The target was a bacterial PEP-utilising enzyme mobile domain-containing protein.

Target sequence: MRFTGVPAEPPPPVSGGETLRGWAAGVGRSTGRARALTEPDPGAIAEGEVLVARATDSSWTPVFLRAGGIVVERGGPLSHAAVVARELGVPAVLNVPAATAALDGRLVTVDGDRGEVVIHREPS

Starting minibinder: MSREEREKEEKIRELMDFMRDLLKRTHVSEEKREGILANFYEFVRENPEEFIRIYERRVLRRRRRRQ

Computed backbone of the complex, before any changes:
């Protein structure tokens, strides 16, 4: 019960799911199956799925239109991804290291207001 | 061409114009912009009802909210 003058270690990670953090770039929240893409092919993502990429540029704009949410490993608040996501009203979180490896194929919630990506636990 | 088909073609044209404008506003060169749009249009043709719905939800509904 008594505090010993040295803060206790933080609690262990949330066991019900993982949360990744980045820059909040788009407004809102969206839940969908994550799809990691290396090329800007709109046919490689279904409507409402979450796009995950290492980086994007203007060629990706049509993919953003189809995506229900966006997660990018690199990018800041003035990047192409941030501007386009806000223009299209698509939830987005940027600057999420290792997102493509962590998220591909998983069911995730992208919270563009808080800059968080929640990975949901699923039955195998 | 039926009235319904003409209305769908008009909506697709509106979507393509919207995307062109977005690429212009985000400073994409004319040459690159037209390549991106040509490729996107081929995909839209394969899924016209989907992209009309997306356009209506993401573009037209947002315009009304801002007015």
């Amino acid at each position: 019960m008594r505090f010993t003058g040295v803060p206790a270690e933080p609690p262990p990670p949330v066991s019900g799911g993982e949360t990744l953090r980045g820059w909040a770039a788009g407004v809102g929240r969206s839940t969908g199956r994550a799809r990691a893409l290396t090329e800007p092919d709109p046919g490689a993502i279904a409507e409402g799925e979450v796009l995950v990429a290492r980086a994007t540029d203007s060629s990706w704009t049509p993919v953003f239109l189809r995506a229900g949410g966006i997660v990018v490993e690199r990018g800041g608040p003035l990047s192409h991804a941030a501007v386009v996501a806000r223009e299209l009203g698509v939830p987005a979180v940027l600057n999420v290291p290792a997102a493509t490896a962590a998220l591909d194929g998983r069911l995730v919630t992208v919270d563009g207001d808080r800059g968080e990506v929640v990975i949901h636990r699923e039955p195998s | 061409m039926s009235r319904e088909e003409r209305e769908k073609e008009e909506k697709i044209r509106e979507l393509m114009d919207f995307m062109r404008d977005l690429l212009k506003r985000t400073h994409v060169s004319e040459e690159k912009r037209e390549g991106i749009l040509a490729n996107f249009y081929e995909f839209v043709r394969e899924n016209p009802e989907e992209f009309i719905r997306i356009y209506e939800r993401r573009v037209l509904r947002r315009r009304r909210r801002r007015q």

All structures and effects on binding described here were computed, and none has been checked by experiment.

The first variant changed the binder with M19F, F43Y, E50S and F51H, and came out behind the starting design, the initial reference, in the prediction. M19 had rested against target T61, P62 and L65, while the other three positions met target R66. The variant could not be placed reliably, leaving the cause unclear.

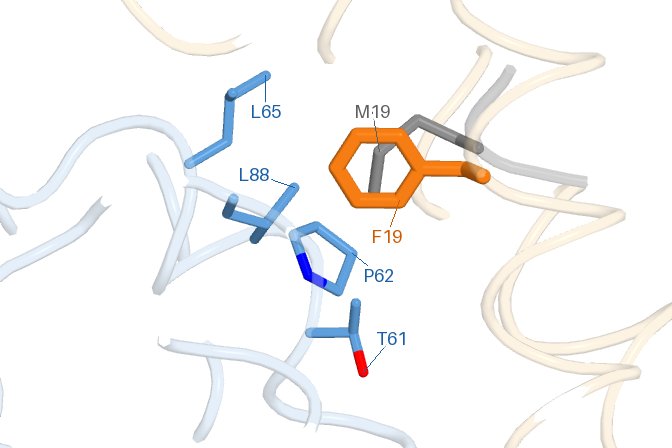
M19F beside target T61, P62, L65 and L88, with the old side chain gray, the new one orange and target residues blue. These views use one predicted model apiece and draw its polar contacts as dashes; the text counts only contacts that most of the models share.

With T26L and V28T, the binder came out ahead in the prediction and became the reference. At the end of helix 1, T26 had only grazed target V83 and V84, whereas the longer, nonpolar leucine packed against both, plausibly burying more hydrophobic surface. In the adjoining loop, T28 kept valine's contact with target S58.

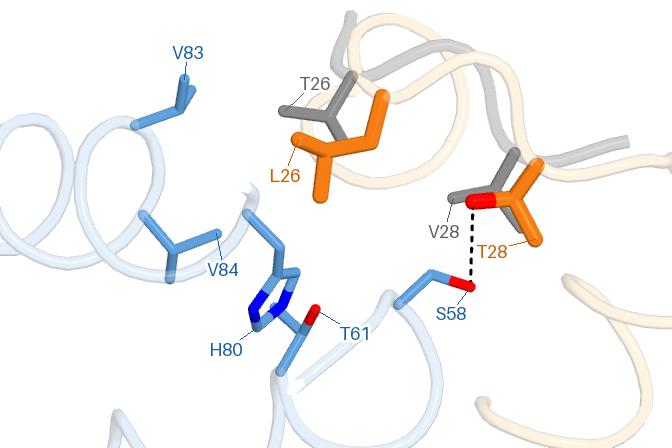
T26L and V28T with target S58, T61, H80, V83 and V84.

The prediction put I36V with E50R far behind. In helix 2, the shorter valine kept target S59 and P62 but lost S58. In helix 3, E50 had formed a salt bridge with target R66. Arginine paired with target E47 instead and brought positive charge near R66, so both lost packing and repulsion may have contributed.

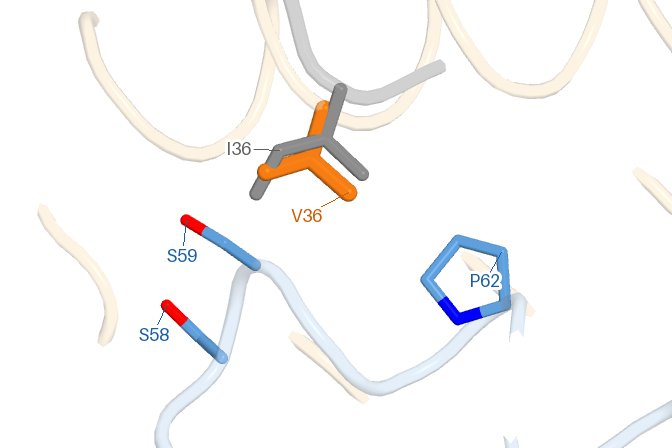
I36V beside target S58, S59 and P62.

R53K and R58M, both in helix 3, came out behind in the prediction. K53 lost the salt bridge to target E47. R58 had hydrogen-bonded to the backbone of target L65 and A67, which methionine's side chain cannot do, and M58 retained only packing against target L88.

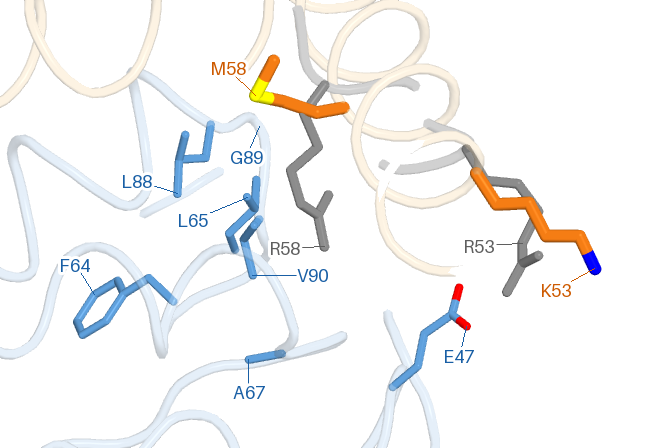
R58M and R53K with target E47, L65, A67, L88 and V90.

F18Y with R58K came out ahead in the prediction, giving a new reference. In helix 1, tyrosine preserved the packing against target L88 and added a hydrogen bond to target E87. K58 bonded to the target backbone at F64 as well as L65 and A67, and binder K32 gained a salt bridge to target D57. Either edit could have supplied the advantage.

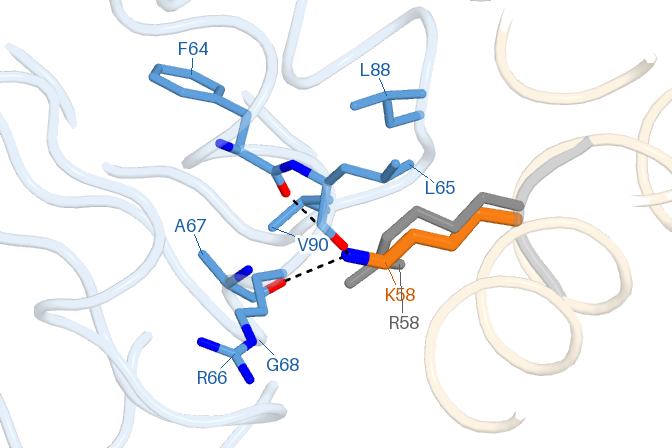
R58K beside target F64, L65, A67, L88 and V90.

A variant carrying L15M, E50K, F51Y and R57A fell far behind in the prediction. Position 15 had contributed little contact. K50 replaced attraction to target R66 with like charge, Y51 lost target L65, and A57 gave up a salt bridge to target E47. Together, the edits probably spoiled the fit of helix 3 to this charged patch.

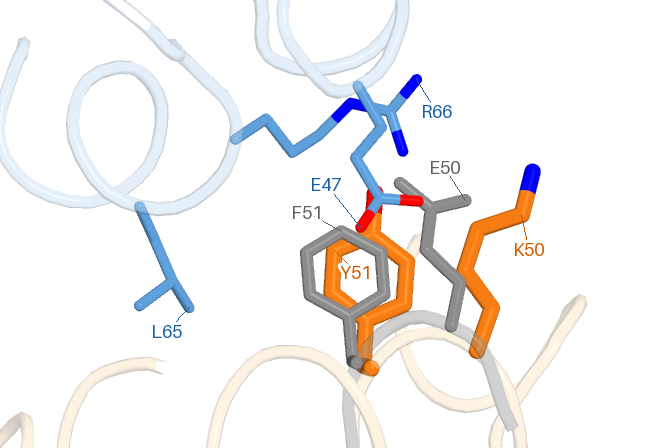
E50K and F51Y with target E47, L65 and R66.

D21E and E50D left the variant behind in the prediction. Neither residue at position 21 steadily contacted the target. Aspartate at 50 kept the negative charge but, being shorter, only brushed target R66, suggesting that reach mattered as well as charge.

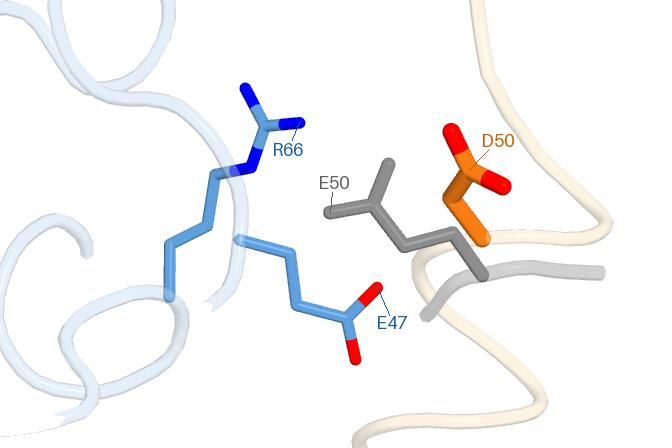
E50D beside target E47 and R66.

Restoring two starting residues through T28V and K58R put the binder far behind in the prediction. In the reference, T28 now hydrogen-bonded to target S58, which valine could not do. R58 kept the backbone bonds but lost packing against target L65, and the bridge from binder K32 to target D57 disappeared. The threonine, the lysine or both seemed worth keeping.

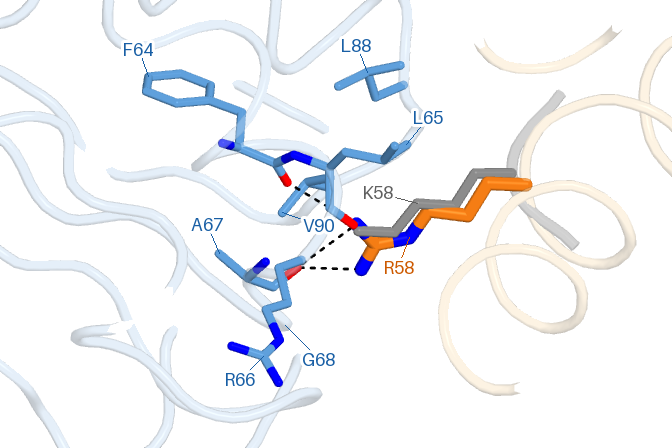
K58R beside target F64, L65, A67 and V90.

R25A, A38S, P48A and F51M together came out ahead in the prediction and were carried into the reference. A25 surrendered a salt bridge to target E87, positions 38 and 48 made no steady target contact, and flexible M51 packed against target L65 and R66 as phenylalanine had. These contacts did not explain the gain, though they suggested that the R25 bridge was dispensable.

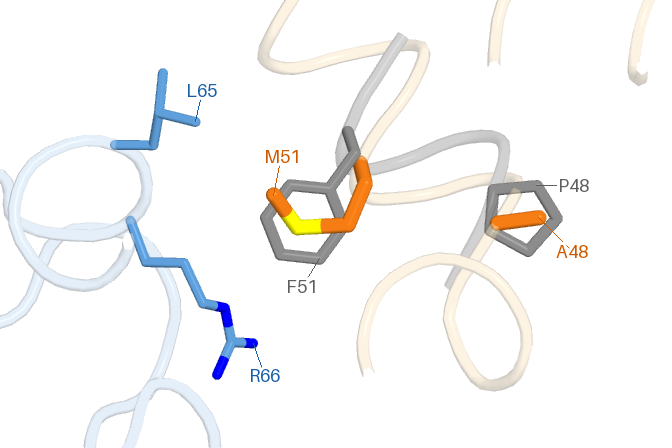
F51M and P48A with target L65 and R66.

E30K and Y41E came out about level with the reference in the prediction and were not kept. Neither helix 2 position steadily touched the target before or after, which may explain why the charge changes were tolerated.

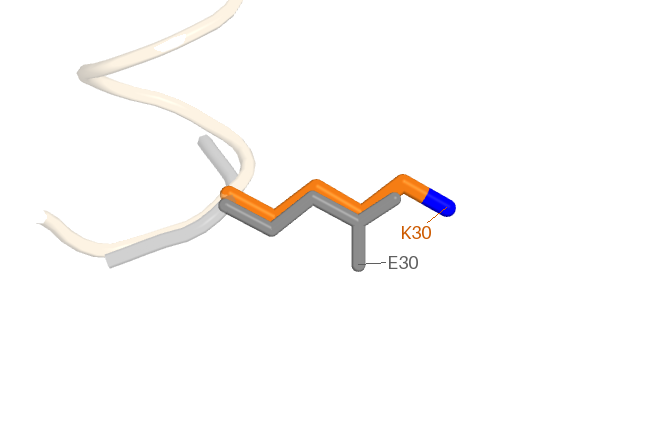
E30K, with no target residue near enough to draw.

For Y18I with I54N, the prediction placed the variant far behind. Isoleucine lacked the hydroxyl that Y18 offered target E87, and polar asparagine replaced a hydrophobic side chain nestled against target E47, L65 and R66. Either loss could have mattered, but the modeled complex was too uncertain to show new contacts.

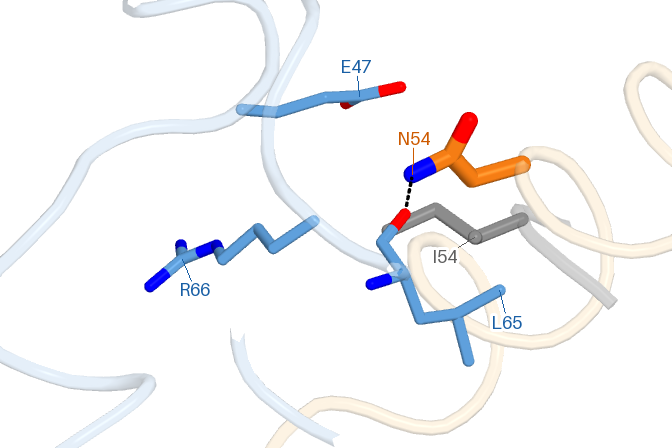
I54N beside target E47, L65 and R66.

I36A and F43S came out far behind in the prediction. I36 had covered target S58, S59 and P62, and F43 had lain against target P42, G43 and R66. No dependable binding arrangement emerged, perhaps because shrinking both side chains removed too much of helix 2's contact surface.

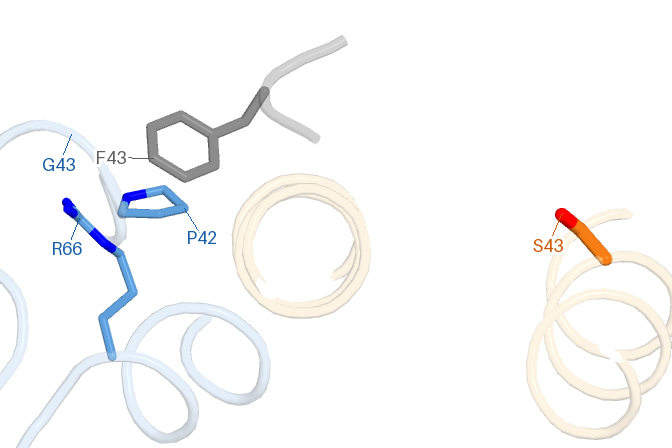
F43S, overlaid on the earlier design's pose, with target P42, G43 and R66.

Pairing F40A with E50N sent the variant far behind in the prediction. A40 still touched target P62 but no longer reached L65, and binder M19 and L23 lost target T61. N50 hydrogen-bonded to target E47 and R66, but being neutral it could form no salt bridge. Thinner packing and weaker charge pairing were both plausible causes.

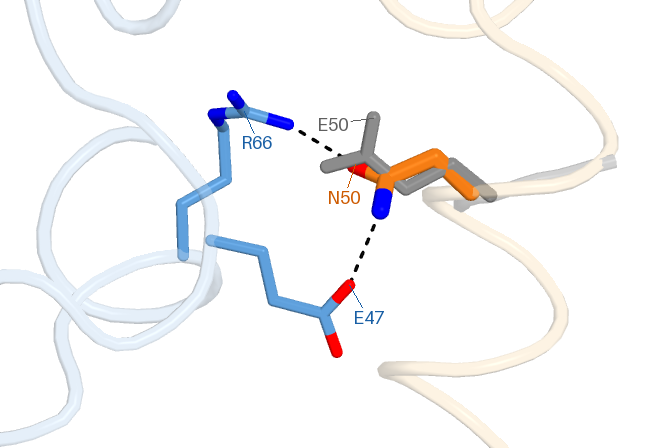
E50N beside target E47 and R66.

The binder edits R53L and R66H came out roughly even in the prediction, so the reference stood. L53 lost the salt bridge to target E47, while the binder's own position 66 made no steady contact in either form. That bridge appeared expendable, which pointed to R58M as the likelier problem in the earlier R53K variant.

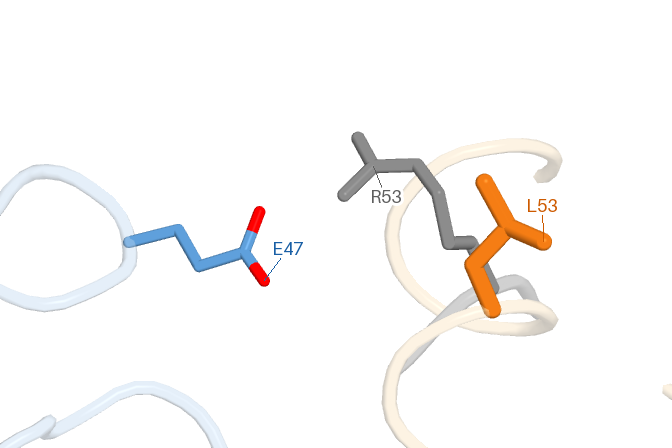
R53L beside target E47.

With F43E and R53H, the variant was neither clearly ahead nor behind in the prediction, and the reference was unchanged. H53 again gave up target E47. E43 kept target P42, lost G43 and formed a salt bridge with target R66, so charge pairing may have compensated for the missing aromatic ring.

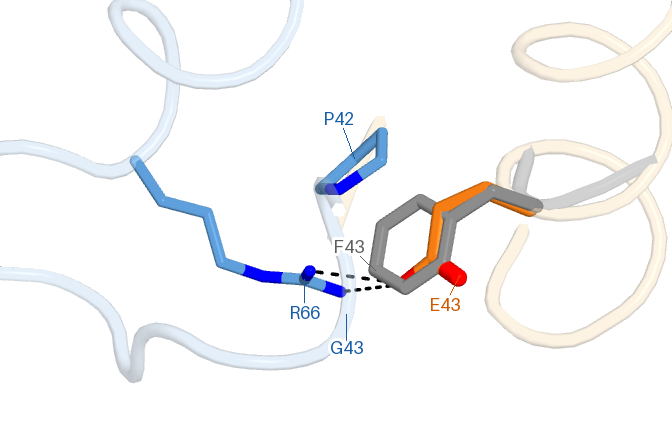
F43E beside target P42, G43 and R66.

L23D, F40L, I54L and K58R came out far behind in the prediction. Charged D23 scarcely met target S58 and T61, where leucine had packed, and L40 lost target L65. L54 kept isoleucine's partners, while R58 kept the backbone bonds but lost target V90. Eroded hydrophobic packing was a likely cause, though no edit was isolated.

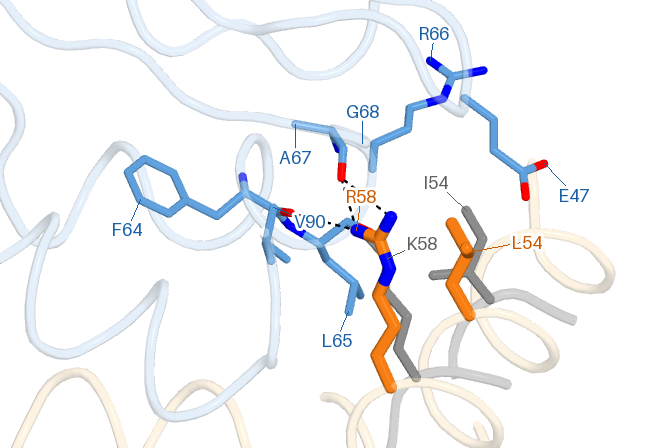
K58R and I54L with target E47, F64, L65, R66, A67 and V90.

The best design carried F18Y, R25A, T26L, V28T, A38S, P48A, F51M and R58K. It came out far ahead of the start in the prediction, with a confidently modeled interface.

Final sequence: MSREEREKEEKIRELMDYMRDLLKALHTSEEKREGILSNFYEFVRENAEEMIRIYERKVLRRRRRRQ

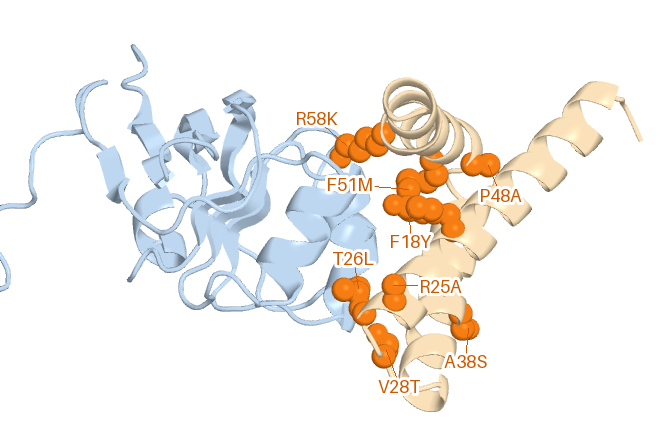
The final complex, with the target pale blue, the binder pale orange and side chains differing from the start as orange spheres.

Although edits were always tested in groups, the predictions favor substantial hydrophobic side chains over the target surface around T61, P62 and L65, supplied by binder M19, L22, L23, I36, F40, M51 and I54, with L26 reaching target V84. Around that core, they favor well-placed polar groups: Y18 for target E87, T28 for target S58, and K58 for the target backbone at F64, L65 and A67. Glutamate at 50 appears to suit target R66, since every variant replacing it fell behind. Position 43 accepts phenylalanine or glutamate, and the salt bridges from binder 25 and 53 look optional.

The predictions argue against shrinking binder 36 or 40, making 23 or 54 polar, shortening 50 or removing its negative charge, and giving up the lysine at 58.